The target is a putative nucleic acid-binding protein from Archaea that contains a PIN domain; the sequence here may be just one domain of it. The site is a mostly helical surface mixing acidic and hydrophobic side chains, and the binder is a nanobody.

Target sequence: MTTAVDTNALLALLYDDAHADASEAALRRAYRNGQVVITPVVYAELAADGHFESAAALDEFLTDLSIQRTDPSQAALFRAGETFQQYTDRRPAGLQCPSCGTEQTIPCTECGTDLTPRQHIAADFLIGAHAAVDCERLLSFDSGFYATYFPSLAVAPE

Starting nanobody: QVQLVESGGGMVQPGGSLRLSCAASGFTFRLKAMSWVRRAPGKGPEWVSYISMLGIQIDYADSVKGRFTISRDNAKNTLYLQMNSLKPEDTALYYCARNAYSTERTLFDIWGQGTQVTVSS

This is the structural model for those sequences.
Amino acid sequence: MTTAVDTNALLALLYDDAHADASEAALRRAYRNGQVVITPVVYAELAADGHFESAAALDEFLTDLSIQRTDPSQAALFRAGETFQQYTDRRPAGLQCPSCGTEQTIPCTECGTDLTPRQHIAADFLIGAHAAVDCERLLSFDSGFYATYFPSLAVAPE
Amino acid sequence: QVQLVESGGGMVQPGGSLRLSCAASGFTFRLKAMSWVRRAPGKGPEWVSYISMLGIQIDYADSVKGRFTISRDNAKNTLYLQMNSLKPEDTALYYCARNAYSTERTLFDIWGQGTQVTVSS
């Protein structure tokens, strides 16, 4: 059995936060049942956190945890794009107020074109698709996103 | 301040058992690989055992394999060494040590004061 790990589970250990014990228990269970992996996007998010001064330091942390970095398959990458398209099809066409959530129609002051959300695939779609297609489950504390967009994916801790 | 405090040493007959404990404070114990190191009378330090942050990687000196078991409880900030089938040559002062780097078995940056183990008839 292969368990993919989301960035938030590793950050919980790194900062010894309220999820640290749950993340440790889930990782120990995953190791007993097989291998534990991360996708390159998780590696990049850990590097962006600022705790690690070098790739060597991050690699030492992952080696201590017996975590391997694995590339997503072509099928996983395509699934990530498809799932992101479902997300963009479901969201409002206009911008949403960050405070109240109300959809806004805001024209560009130069050309009059209505502003729309930028469409960039978010890391969570890559992480979820790799877990769903190439692995058996995902360790993450963001169960709501994965329940919505990857409903057949088993997400630990339960 | 960083501290490692060992306990559980004592006198035991050959073939007996002891369990050592090491209470850690002043640092994030979960993020540090840990080791047991011993110093026999008239000898330099000898590495005994290593455990990674979550206990996924564990290693032992050949002289203690099969007889000693290292473990840790990260919720209690405690390192353990279960010593079974003790021999007179296991007589030593046993130190809890923090590894300076997670992947380096023999480089330590913090030491405890030690707990004495004596194996004799």

All structures and binding changes here come from computational prediction, not measurement. Residues are numbered sequentially along each chain, not by an antibody scheme.

## Round 1: R30S

Honestly, the R30S mutant looks like a large step backward in predicted binding. In the starting design, our current lead, R30 of CDR1 forms salt bridges with target D16, D21 and E24 and rests against target A20. Serine has neither the reach nor the charge for that acidic cluster, which may be why no reliable pose emerges.

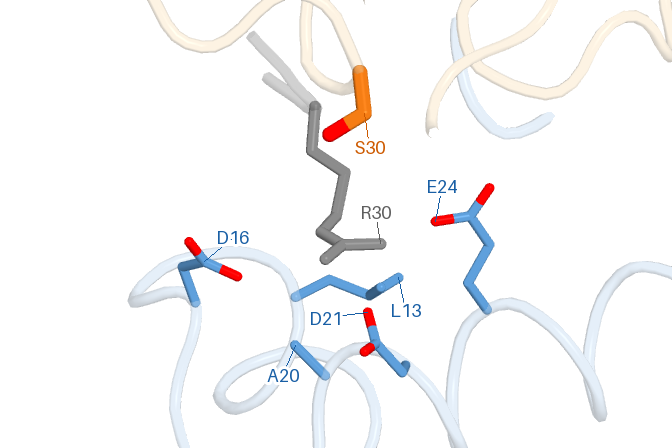
R30S beside target D16, D21 and E24, with the old side chain gray, the new one orange and target residues blue. Throughout, dashed lines are the polar contacts of just the one model drawn; the text counts only contacts that most of the models share.

## Round 2: S102G

S102G is predicted to make the binder inferior to the current lead. S102 in CDR3 lies against target E60 and D64, whereas glycine only grazes E60. Removing the side chain probably costs packing and may loosen the loop.

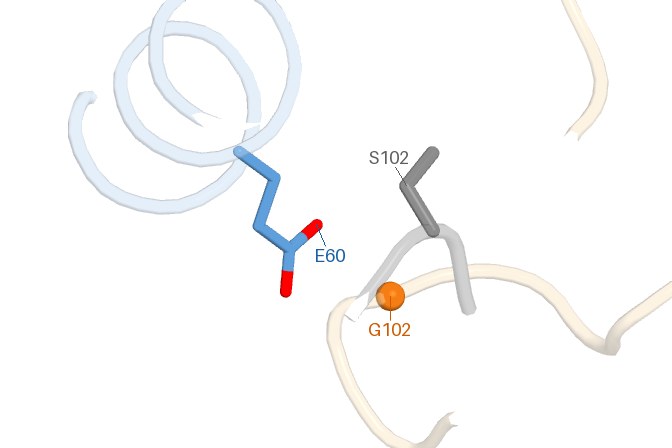
S102G near target E60, with the old binder laid onto the new pose.

## Round 3: I56T

Versus the current lead, I56T is expected to bind worse. I56 in CDR2 packs against target Y31 and L65. Threonine keeps Y31, loses L65, and hydrogen-bonds to target S66 and the D64 backbone. The new polar contacts apparently do not repay the lost hydrophobic packing.

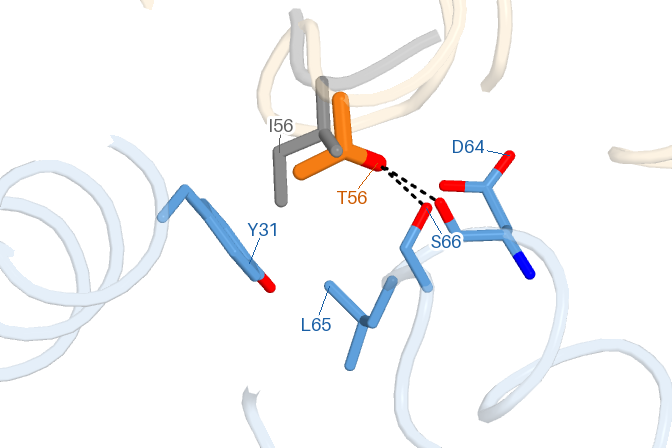
I56T with target Y31, D64, L65 and S66.

## Round 4: S102D

The S102D mutant looks like a step backward in the prediction. The serine's packing against target E60 and D64 gives way to a backbone hydrogen bond with E60. A carboxylate beside these acidic residues is likely to be repelled.

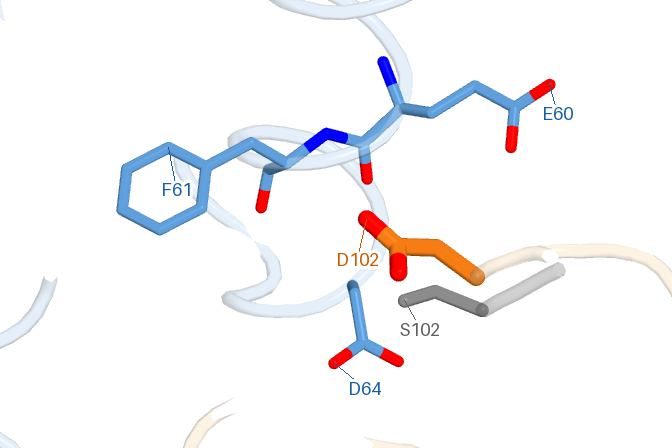
S102D with target E60, F61 and D64.

## Round 5: L31W

In terms of predicted binding, L31W makes the binder far inferior to the current lead. L31 in CDR1 makes a hydrophobic contact with target L14. With tryptophan the complex cannot be placed confidently, so I can only suspect that the ring is too bulky.

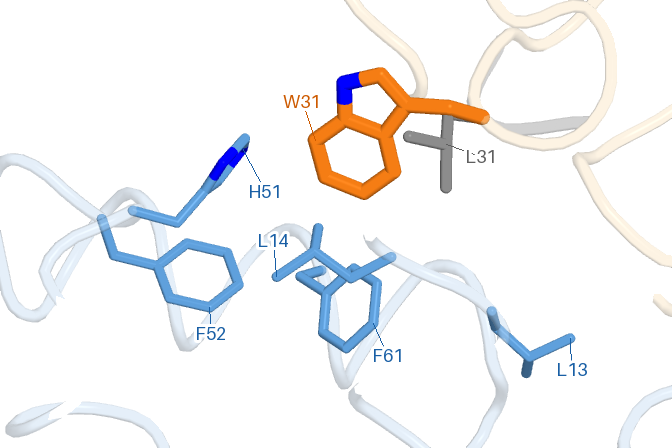
L31W with target L13, L14, H51, F52 and F61.

## Round 6: M53R

Against the current lead, M53R is modelled to bind worse. M53 in CDR2 nestles against target F61, D64 and L65, with a backbone hydrogen bond to D64. Arginine gains a salt bridge to D64 but gives up that hydrogen bond and the L65 contact. Nonpolar fit seems to matter more here than charge pairing.

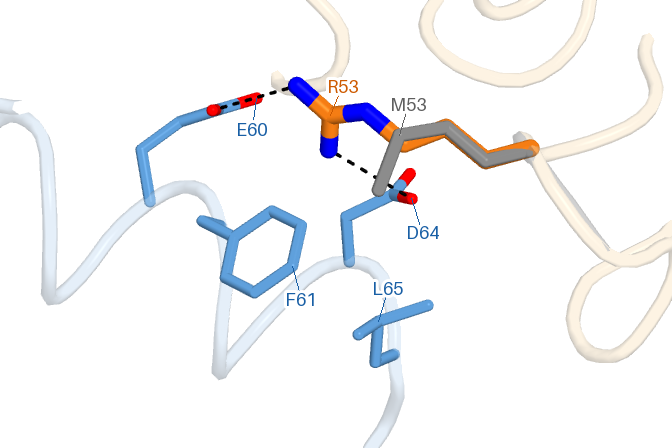
M53R with target E60, F61, D64 and L65.

## Round 7: M53I

The M53I mutant looks like a setback for computed binding. Isoleucine still meets target D64 and L65, but loses F61 and the backbone hydrogen bond. Binder L31 picks up target F61, while binder Q57 loses its bond to target S66. Hydrophobicity alone appears insufficient; methionine's long, unbranched shape probably counts too.

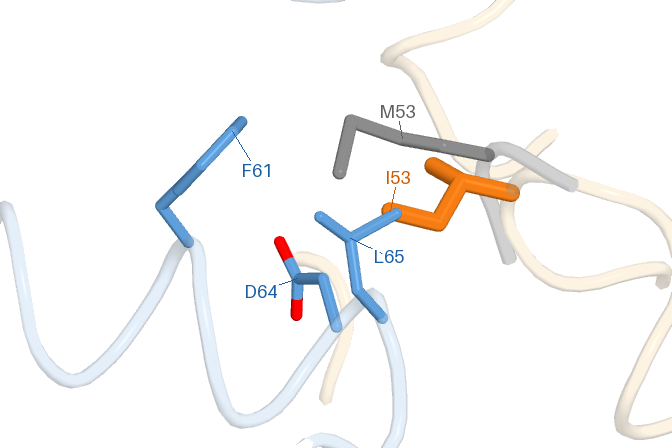
M53I with target F61, D64 and L65.

## Round 8: L54W

L54W is predicted to leave the binder far inferior to the current lead. L54 in CDR2 sits against target E24, L27 and L65 and makes a backbone hydrogen bond to target R28. Tryptophan reaches target L13 but loses L27 and the R28 bond, and binder M53 comes off target F61. I read this as crowding.

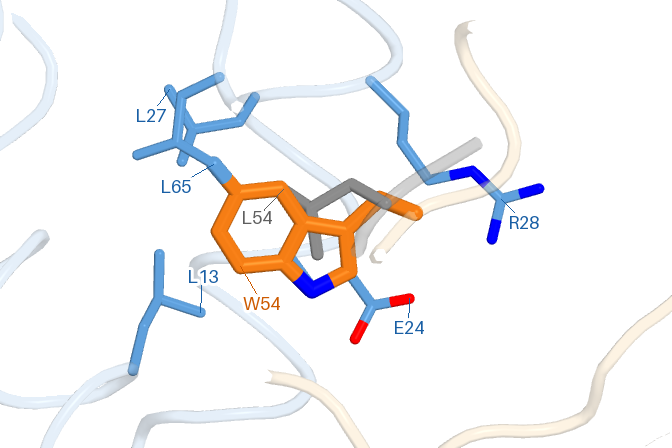
L54W with target L13, E24, L27, R28 and L65.

## Round 9: L54V

Versus the current lead, L54V is predicted to bind better. Valine gives up target L27 but keeps E24, L65 and the backbone bond to R28, and binder R30 now also packs against target L13. A smaller hydrophobic side chain may let the neighbouring loop settle closer. L54V is carried forward.

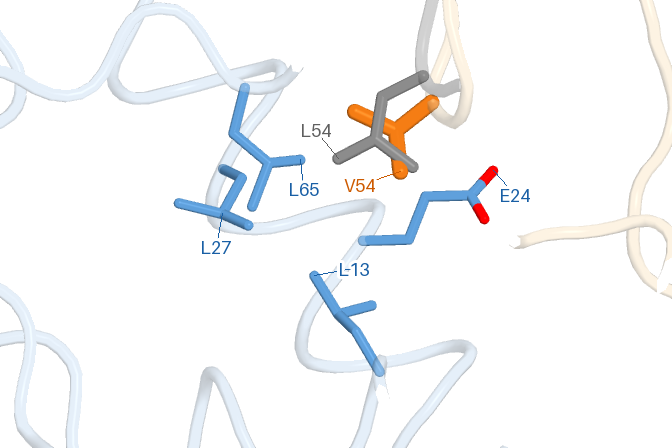
L54V with target L13, E24, L27 and L65.

## Round 10: I56F

Honestly, the I56F mutant looks like a large step backward in modelled binding. In the current lead, I56 rests on target Y31; phenylalanine adds target L27, R28 and L65. Binder S52 gains a hydrogen bond to target D64, but binder Q57 loses its bond to that residue's backbone, and binder T103 leaves target T63. The ring seems to win contacts at its neighbours' expense.

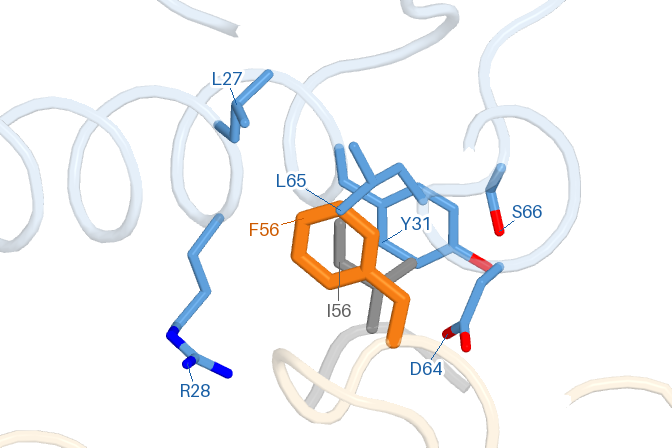
I56F with target L27, R28, Y31 and L65.

## Round 11: Y101R

For binding the target, Y101R is expected to make the binder inferior to the current lead. Y101 in CDR3 leans on target E60, which arginine scarcely contacts despite its complementary charge. Binder S102 gains a hydrogen bond to target D64, while binder T103 loses target T63. The aromatic packing is presumably worth more than a charge that forms no salt bridge.

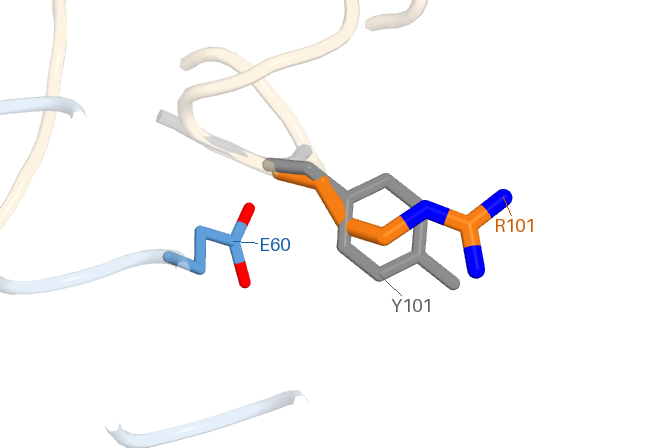
Y101R beside target E60.

## Round 12: R30K

Compared with the current lead, R30K is computed to bind far worse. Arginine packs against target L13 and A20 while bridging D16, D21 and E24; lysine yields no trustworthy pose. Positive charge alone thus seems inadequate, probably because the cluster needs the reach and broad hydrogen-bonding edge of the guanidinium group.

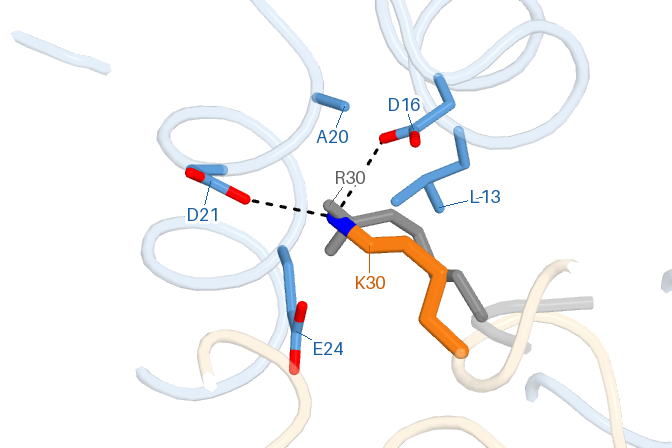
R30K with target L13, D16, A20, D21 and E24.

## Round 13: R30L

The R30L mutant looks like a major loss in predicted binding. Leucine could in principle pack near target L13 and A20, but it cannot replace the salt bridges to target D16, D21 and E24. As with serine and lysine, the pose is too uncertain to interpret.

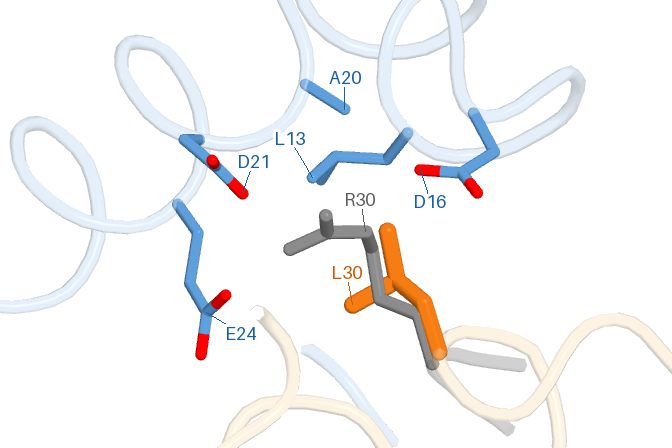
R30L with target L13, D16, A20, D21 and E24.

## Round 14: S52W

In modelled binding, S52W makes the binder far inferior to the current lead. S52 in CDR2 only brushes target D64. Tryptophan reaches target Y31, L65 and S66 and hydrogen-bonds to the D64 backbone, but the nanobody shifts. Binder L31 gains target L13 and F61, while binder T28 loses target D16 and binder M53 loses both target F61 and its backbone bond to D64. There appears to be no room for the ring in the original pose.

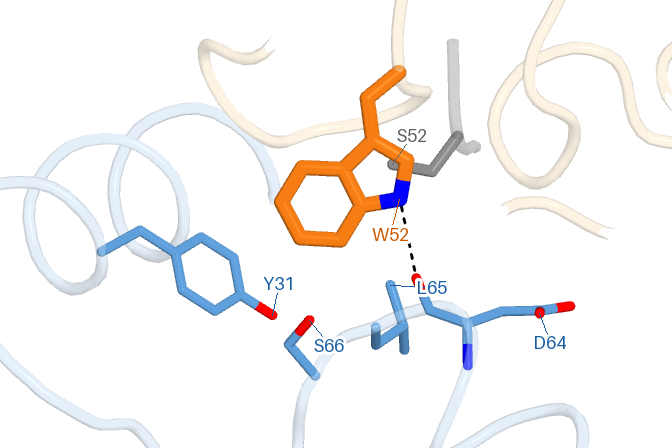
S52W with target Y31, D64, L65 and S66.

## Round 15: S102A

Versus the current lead, S102A is predicted to bind about equally well. Serine here makes a backbone hydrogen bond to target E60 and packs against D64; alanine keeps both and also packs against E60. Taken with glycine and aspartate, this suggests that a small, uncharged side chain matters and the hydroxyl is dispensable. The lead keeps serine.

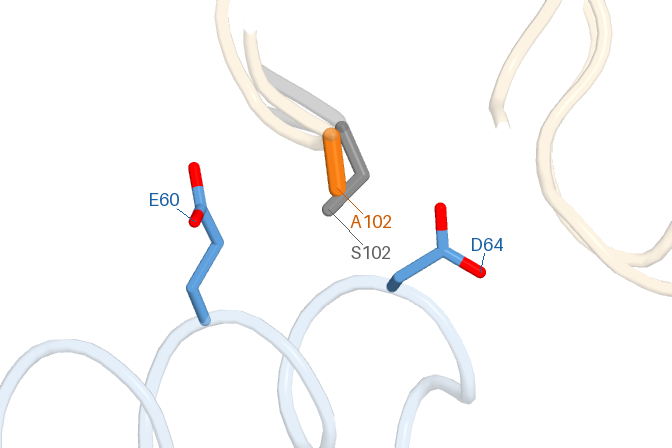
S102A with target E60 and D64.

## Round 16: Q57D

The Q57D mutant looks like a large step backward in the prediction. Q57 in CDR2 hydrogen-bonds to target S66 and the backbone of T63 and D64, whereas aspartate holds no lasting contact. The pose moves: binder M53 and S102 lose their backbone bonds to the target, and binder T103 comes off target E60, though S102 gains a bond to target D64. Aspartate is shorter, negative and lacks glutamine's amide donor, any of which could hurt here.

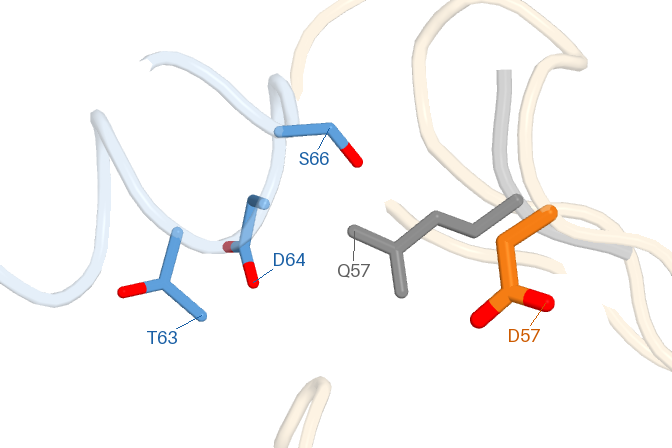
Q57D with target T63, D64 and S66.

## Round 17: L31I

In terms of expected binding, L31I puts the binder on par with the current lead. Isoleucine contacts target L14 just as leucine does, so either medium-sized aliphatic side chain seems to serve. The lead keeps leucine.

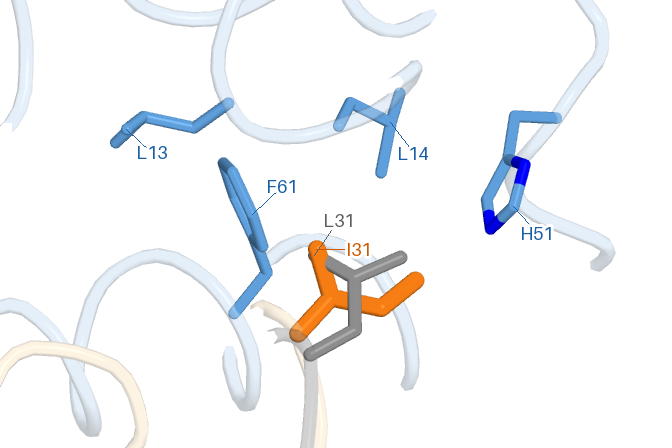
L31I with target L13, L14, H51 and F61.

## Round 18: S52G

Versus the current lead, S52G is predicted to bind better. Glycine, like serine, hardly touches target D64. Nearby, binder V54 gains target L13, and binder Q57 trades its bond to the target D64 backbone for packing against that residue. Position 52's own contacts do not explain the gain, though extra room or backbone freedom may help CDR2 settle. S52G is carried forward.

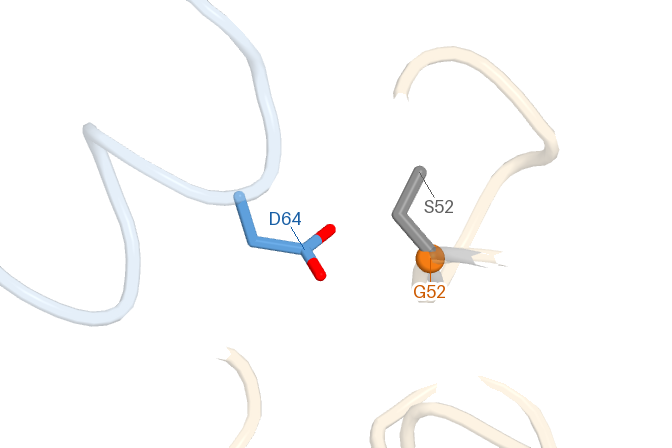
S52G beside target D64.

## The resulting design

The best design carries the replacements S52G/L54V. Its predicted binding is far better than that of the starting nanobody, and its interface is modelled with confidence.

Final nanobody: QVQLVESGGGMVQPGGSLRLSCAASGFTFRLKAMSWVRRAPGKGPEWVSYIGMVGIQIDYADSVKGRFTISRDNAKNTLYLQMNSLKPEDTALYYCARNAYSTERTLFDIWGQGTQVTVSS

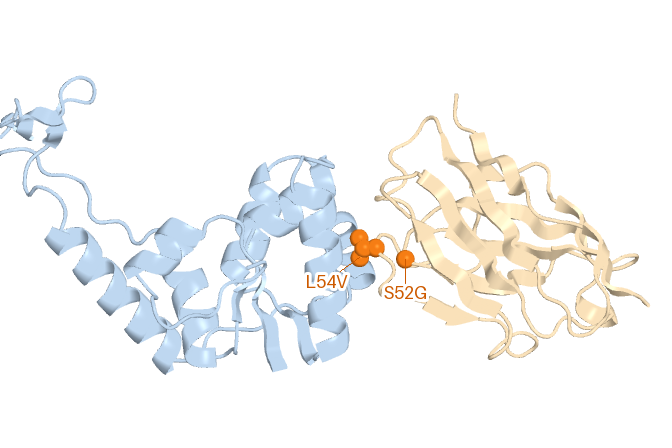
The whole final complex, with the target pale blue, the binder pale orange and the S52G/L54V replacements as orange spheres.

## What this target wants

The predictions favor a binder anchored by arginine at position 30, facing target D16, D21 and E24, and by glutamine at 57, hydrogen-bonding to target S66 and the T63 backbone. Between them they favor closely fitted hydrophobic side chains: leucine or isoleucine at 31 against target L14, methionine at 53 against target F61 and L65, valine at 54 against target L13 and L65, and isoleucine at 56 against target Y31. Glycine does best of the residues tried at 52.

In CDR3, they favor tyrosine at 101 and serine or alanine at 102, beside target E60. Binder T103 and framework N74 also contact the target, but neither is varied here.

They disfavor large aromatics at binder positions 31, 52, 54 and 56, aspartate at 57 or 102, and glycine at 102. Although the site is acidic, arginine at 53 or 101 lowers predicted binding, and lysine cannot stand in at 30. Both predicted gains come from making CDR2 side chains smaller while leaving the anchors in place.